# A nanobody against very short patch repair endonuclease

This site on very short patch repair endonuclease poses a mixed chemical problem. Aromatic rings, charged side chains and loop backbone lie close together, and a binder must cover the nonpolar surfaces without stranding polar groups that give up their water. The structures and outcomes here are all computed, with each variant judged by a model of the complex and not by experiment.

Target sequence: MDKFSSEKRSLIMSKISGKETKPEILVRKYLFAHGFRYRKNVKDLPGKPDIVLPKYKTIIFVNGCFWHGHENCKKATLPATNTEFWREKISGNIIRDKENTQKFTKMGFKVITIWQCELVHKEREDSLNNLIKRIKP

Starting nanobody (VHH): QVQLVESGGGLVQAGGSLRLSCAASGSDISDNASGWYRQAPGKQRELVAAIEDKGSAFYADSVKGRFTLSRDNAKNTVYLQMNSLKPEDTAVYYCNVKDGEEYWGQGTQVTVSS

Modelled complex:
Amino acid sequence: MDKFSSEKRSLIMSKISGKETKPEILVRKYLFAHGFRYRKNVKDLPGKPDIVLPKYKTIIFVNGCFWHGHENCKKATLPATNTEFWREKISGNIIRDKENTQKFTKMGFKVITIWQCELVHKEREDSLNNLIKRIKP
Amino acid sequence: QVQLVESGGGLVQAGGSLRLSCAASGSDISDNASGWYRQAPGKQRELVAAIEDKGSAFYADSVKGRFTLSRDNAKNTVYLQMNSLKPEDTAVYYCNVKDGEEYWGQGTQVTVSS
């Protein structure tokens, strides 16, 4: 349930948005500020998810756009050098991501992916607010 | 404006070691794919090593076990530790960052004598 005013959300963002804050840390801090209890970097599960919310049966992946092949994203265009190698590498990652999502879905989990480009400074507050709504509709 | 400055190249005997550095500005290496390519005379530029957004590294088969890629996010710098160097490692080494576009440094020469 989103009970925070826009002023409260802006204050939270100002406290967690450091210049050097990595996307996954930003997401975890935003969730903590909204009262969520999570497990991080769970290496025993398929795909080693970045964030697990057991109470909400929710898995969150925070993906780099290039490495995970984000569709229609400028950060995910294939390099001009060694293009076929990179096509195969990125395609393999995409397949693995789909397989891991399917495994979690069979386990009854909701799987949410947040992309690097959705967390750039200008976009982060809206993206993180939408994330909260996707966890608790 | 993205700028990449390589350093650490030089002449070394086979079996020796060198450490290359790439200082980046205008792009945050912690958020972007980065790594090293090399180009020997008369050959195409080839991938040597790349580091992903979560810190895992990939290496070309020809350098696996001998080269180690790392980064220092506070200095916005990528490093390539090159051990057990061979004459076939002789090339110009280029730092690469992919932040919407590909960006390249000017290159640093590595020469491995037999």

Numbering runs sequentially along each chain and follows no antibody scheme. All mutations are in the binder, and each variant is built on and compared with the working design, the best so far.

## The CDR1 and CDR2 contacts

D31N, in CDR1, is predicted to be harmless but no improvement. The amide keeps the backbone hydrogen bond to target Q116 and adds contact with target P23. The charge here seems to matter little, and D31 stays.

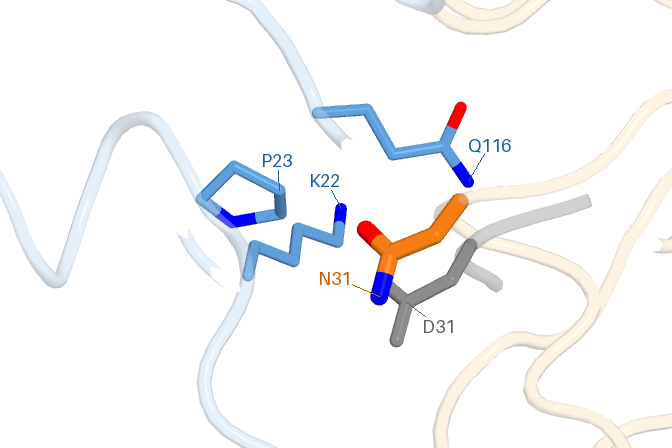
Close-up of D31N near target K22, P23 and Q116, with the old side chain gray, the new one orange and target residues blue. Dashes in these pictures mark polar contacts in a single prediction; only those that persist from model to model count as bonds in the text.

In CDR2, D53F is predicted to be helpful and enters the working design. The aspartate hydrogen-bonds to the backbone of target G64, whereas the ring lies against target P23, N63, G64 and Q116. This patch may simply suit a nonpolar group better than a carboxylate, which is costly to desolvate.

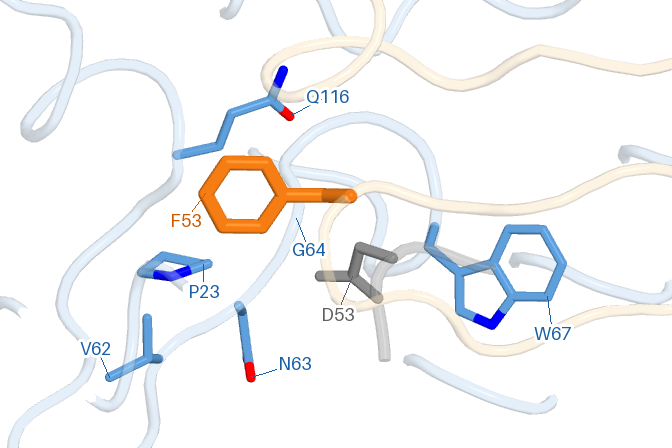
D53F with target P23, V62, N63, G64, W67 and Q116.

F58M, also in CDR2, is computed to make little difference. Phenylalanine rests on target W67 and F85, and flexible methionine reaches W86 and K89 as well. The wider contact earns nothing, so F58 remains.

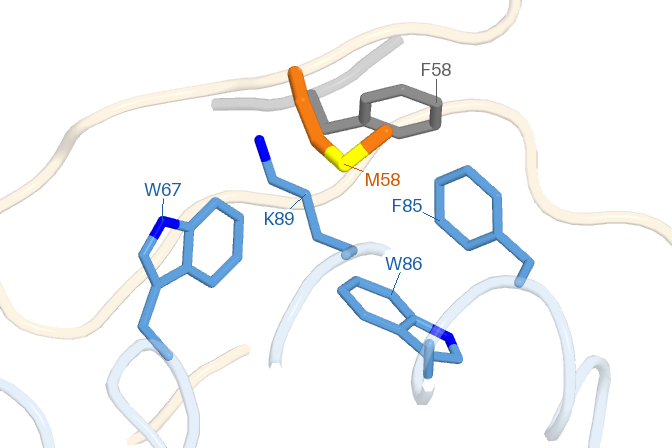
F58M with target W67, F85, W86 and K89.

The CDR2 mutation K54P is predicted to be harmful. Lysine forms a salt bridge with target D50 and a hydrogen bond to the backbone of target V62, while proline only contacts target P23. New bonds from binder E52 to the target backbone apparently cannot compensate.

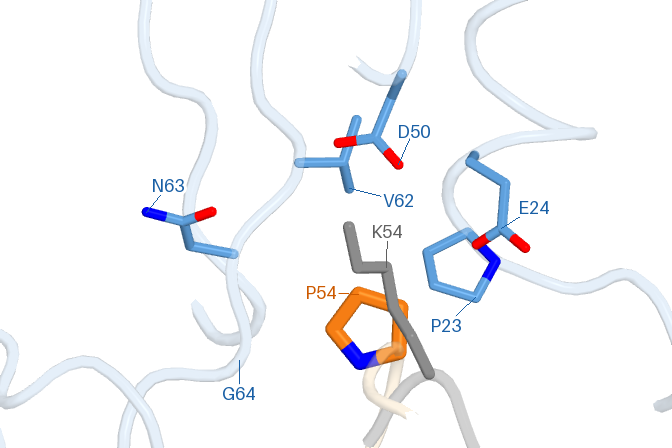
K54P with target P23, E24, D50, V62, N63 and G64.

F58W is predicted to be tolerated, without displacing the working design. The larger ring keeps target W67 and F85 and adds K89, while binder L47 loses its backbone hydrogen bond to target N82. Extra aromatic area brings no net benefit.

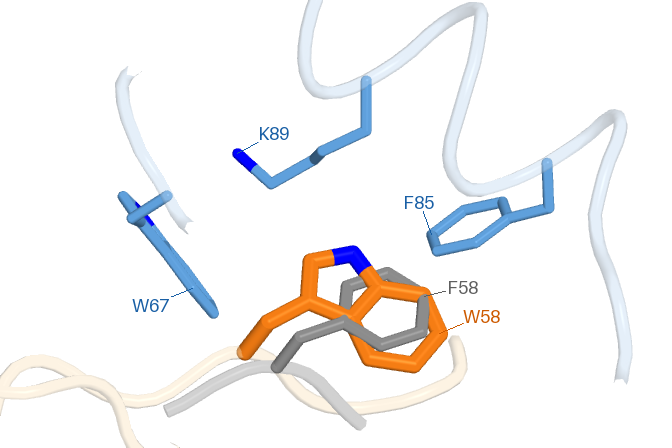
F58W with target W67, F85 and K89.

## The CDR3 edge and the aromatic patch

E102I, in CDR3, is computed to be unfavorable. Both side chains touch target P79, but only glutamate hydrogen-bonds to the backbone of target A80 and T81. That loop probably needs a polar partner, and E102 is retained.

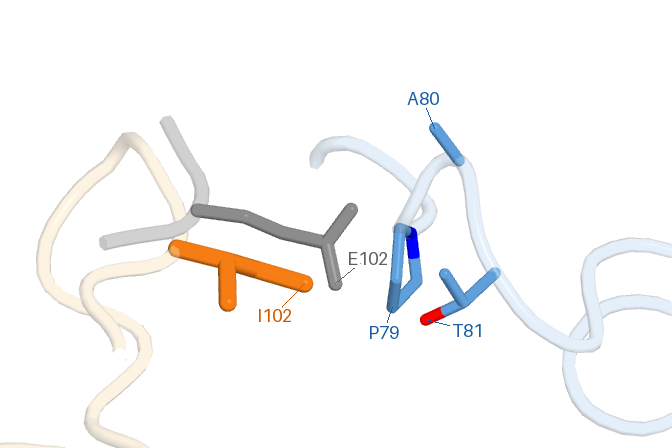
E102I with target P79, A80 and T81.

Together, the CDR2 mutations E52D and F58V are predicted to be advantageous, and both are carried forward. The shorter acid still lies on target W67. Valine keeps target W67 and F85 and adds W86 and K89. Methionine makes those same contacts without benefit, so they do not explain the gain, and this variant cannot assign it to either mutation.

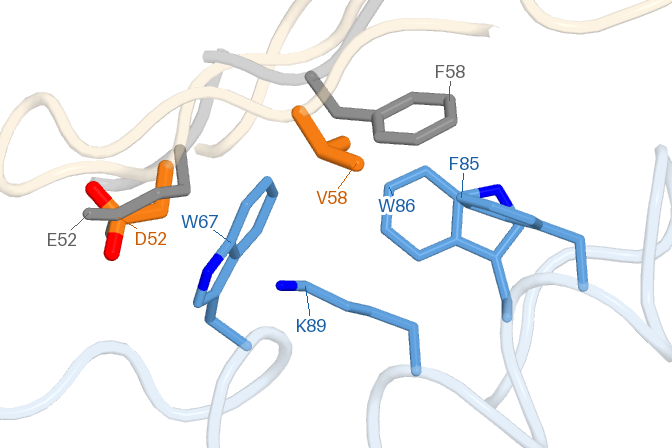
F58V and E52D with target W67, F85, W86 and K89.

## CDR1 and the neighboring loops

D31F is computed to be favorable and joins the working design. The backbone hydrogen bond to target Q116 persists, and the ring now packs against target P23, Q116 and L119. It plausibly covers nonpolar surface that the short aspartate and asparagine leave exposed.

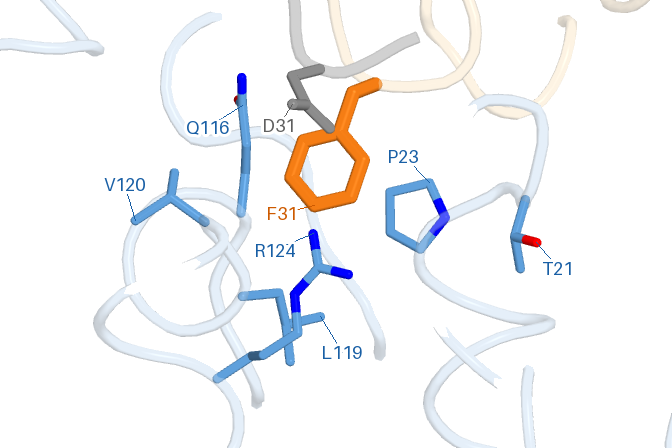
D31F with target T21, P23, Q116, L119, V120 and R124.

For A33E, in CDR1, the prediction is essentially no change. Glutamate contacts target F66 and W67 just as alanine does, although the CDR3 hydrogen bonds to target T77 and A80 disappear. The acid finds no new partner, and A33 stays.

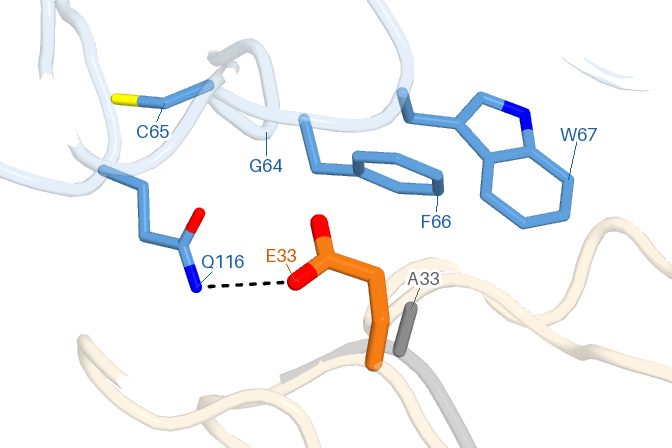
A33E with target G64, C65, F66, W67 and Q116.

Combining F53Y with the CDR3 mutation K98H is predicted to be damaging. Tyrosine keeps the ring's packing and adds hydrogen bonds to the backbone of target V62 and N63. Histidine retains target F66 and the bond to the T77 backbone, but loses P79 and the other bond to T77. Either a buried hydroxyl or the shorter reach of histidine could be responsible, and neither mutation is kept.

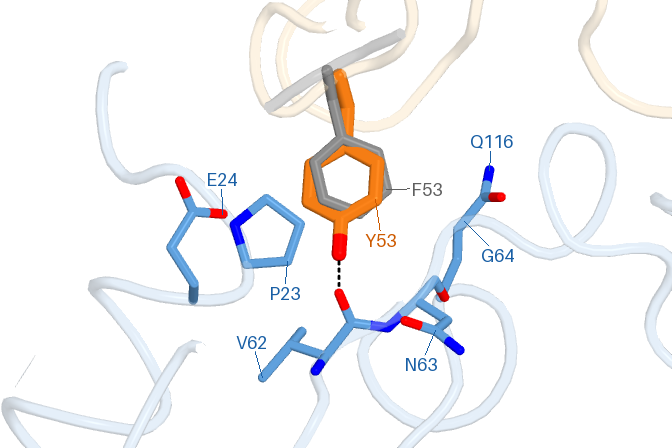
F53Y with target P23, E24, V62, N63, G64 and Q116.

## Around target W67 and P23

D52L is predicted to be severely harmful. Leucine touches target W67 as aspartate does, but binder A33 and A50 lose that ring, and binder V58 loses target K89. A branched hydrocarbon here may disturb the way the surrounding residues seat against the tryptophan.

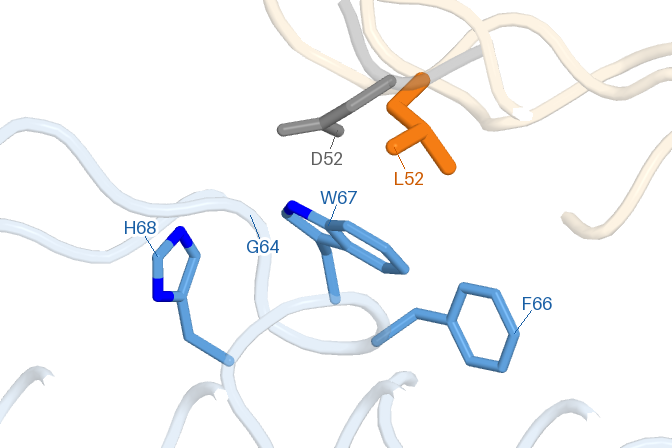
D52L with target G64, F66, W67 and H68.

Back in CDR1, F31I is computed to be unfavorable. Isoleucine preserves the backbone hydrogen bond and contact with target P23, but gives up packing on target Q116 and L119. Hydrophobicity alone seems insufficient without the ring's breadth, so F31 stays.

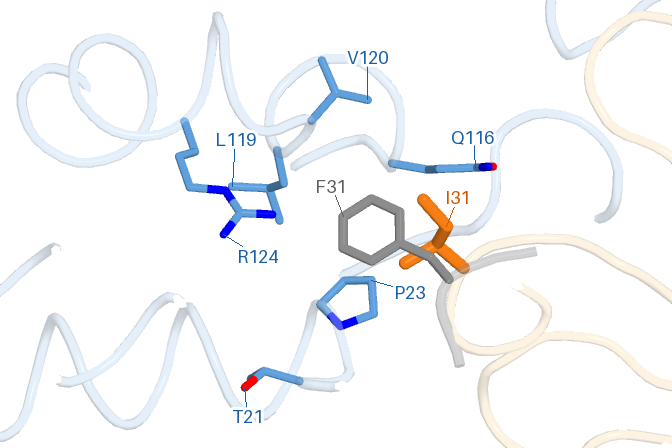
F31I with target T21, P23, Q116, L119, V120 and R124.

The reversal D52E is predicted to be harmless, and the working design keeps D52. Either acid rests on target W67, with no other contact changing. This hints that F58V contributes more to the earlier paired gain, although position 31 has since changed.

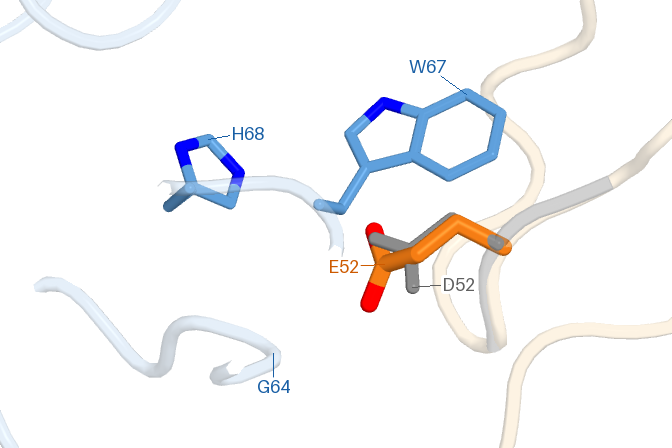
D52E with target G64, W67 and H68.

F53V is predicted to be tolerated, with no gain to justify adopting it. Valine holds on to target P23 while losing N63 and G64. The ring's wider coverage thus seems dispensable, and the benefit of D53F may lie in replacing the acid with something nonpolar.

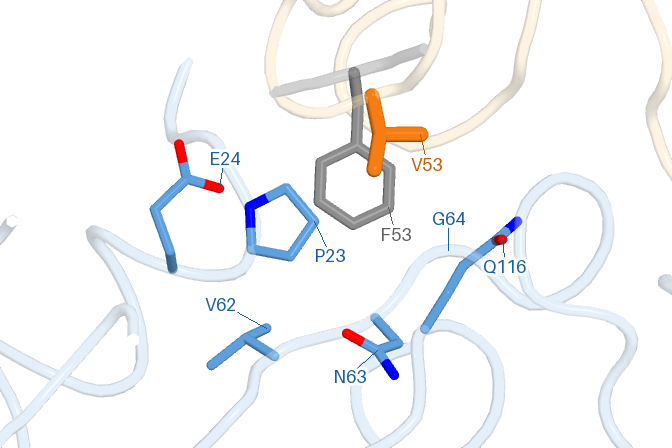
F53V with target P23, E24, V62, N63, G64 and Q116.

## The CDR2 tip and its surroundings

K54Y is computed to be strongly unfavorable. Tyrosine, like lysine, contacts target E24 and hydrogen-bonds to the backbone of target V62, but the salt bridge to target D50 is gone. A bulky neutral ring is probably a poor substitute for a cation between two acids.

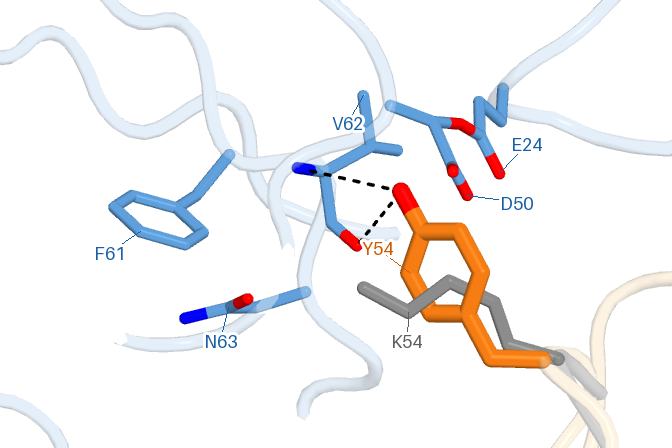
K54Y with target E24, D50, F61, V62 and N63.

The pairing of N32L, in CDR1, with D52I is predicted to be very damaging. Asparagine hydrogen-bonds to target Q116, which leucine only grazes. Isoleucine stays on target W67, but binder A33 and A50 lose it, and binder F31 loses target L119. The pattern recalls D52L, though the effects of these mutations cannot be separated.

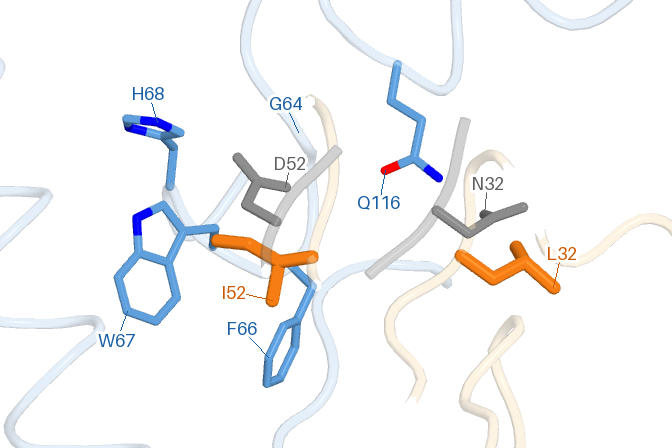
D52I and N32L with target G64, F66, W67, H68 and Q116.

K54F is predicted to be harmful by a wide margin. The ring packs against target E24, V62 and N63 but makes neither the lysine's salt bridge nor its hydrogen bond. Every replacement tried here loses the pairing with target D50, which points to charge as the key property.

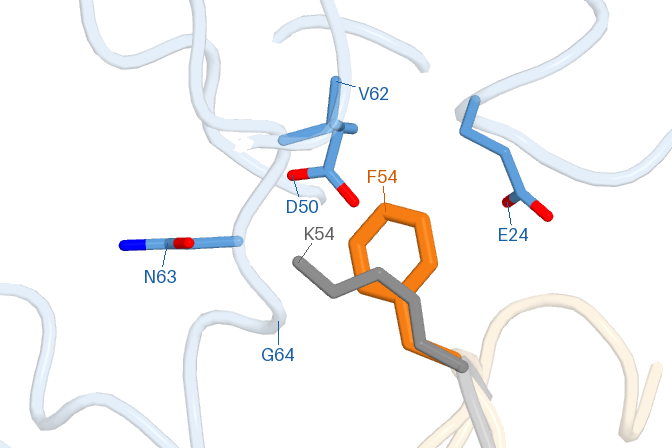
K54F with target E24, D50, V62, N63 and G64.

## The assembled interface

The best design carries D31F, E52D, D53F and F58V. It is predicted to be far better than the start, with a confidently modelled interface.

Final sequence: QVQLVESGGGLVQAGGSLRLSCAASGSDISFNASGWYRQAPGKQRELVAAIDFKGSAVYADSVKGRFTLSRDNAKNTVYLQMNSLKPEDTAVYYCNVKDGEEYWGQGTQVTVSS

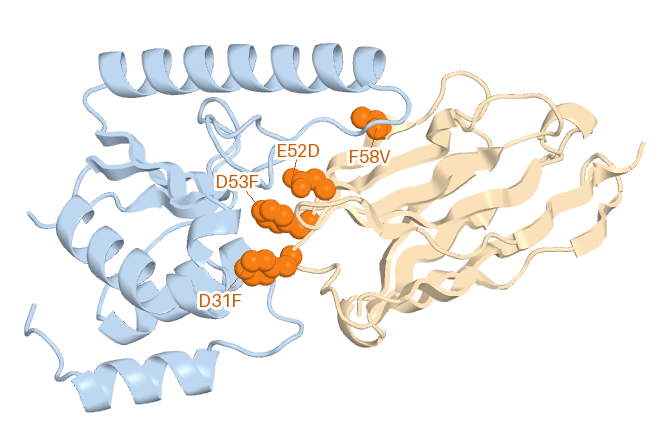
The whole final complex, with the target pale blue, the binder pale orange and side chains that differ from the start as orange spheres.

## What the target wants

The predictions favor nonpolar cover around target P23. Binder position 31 does best with phenylalanine, which extends to target L119, while position 53 accepts phenylalanine or valine. Position 58 takes varied hydrophobic side chains against target W67 and F85, with valine in the best combination. Binder Y37, L47 and A50 complete the modelled contact with target W86, but are untested.

Beside this packing, the predictions favor lysine at binder position 54 to pair with target D50, an acid of either length at 52, and glutamate at 102 for the target backbone near A80. Binder N32 and K98 are sensible to keep, though each is changed only as part of a pair. The substitutions to avoid are rings or proline at 54, branched hydrocarbons at 52, and isoleucine in place of F31 or E102.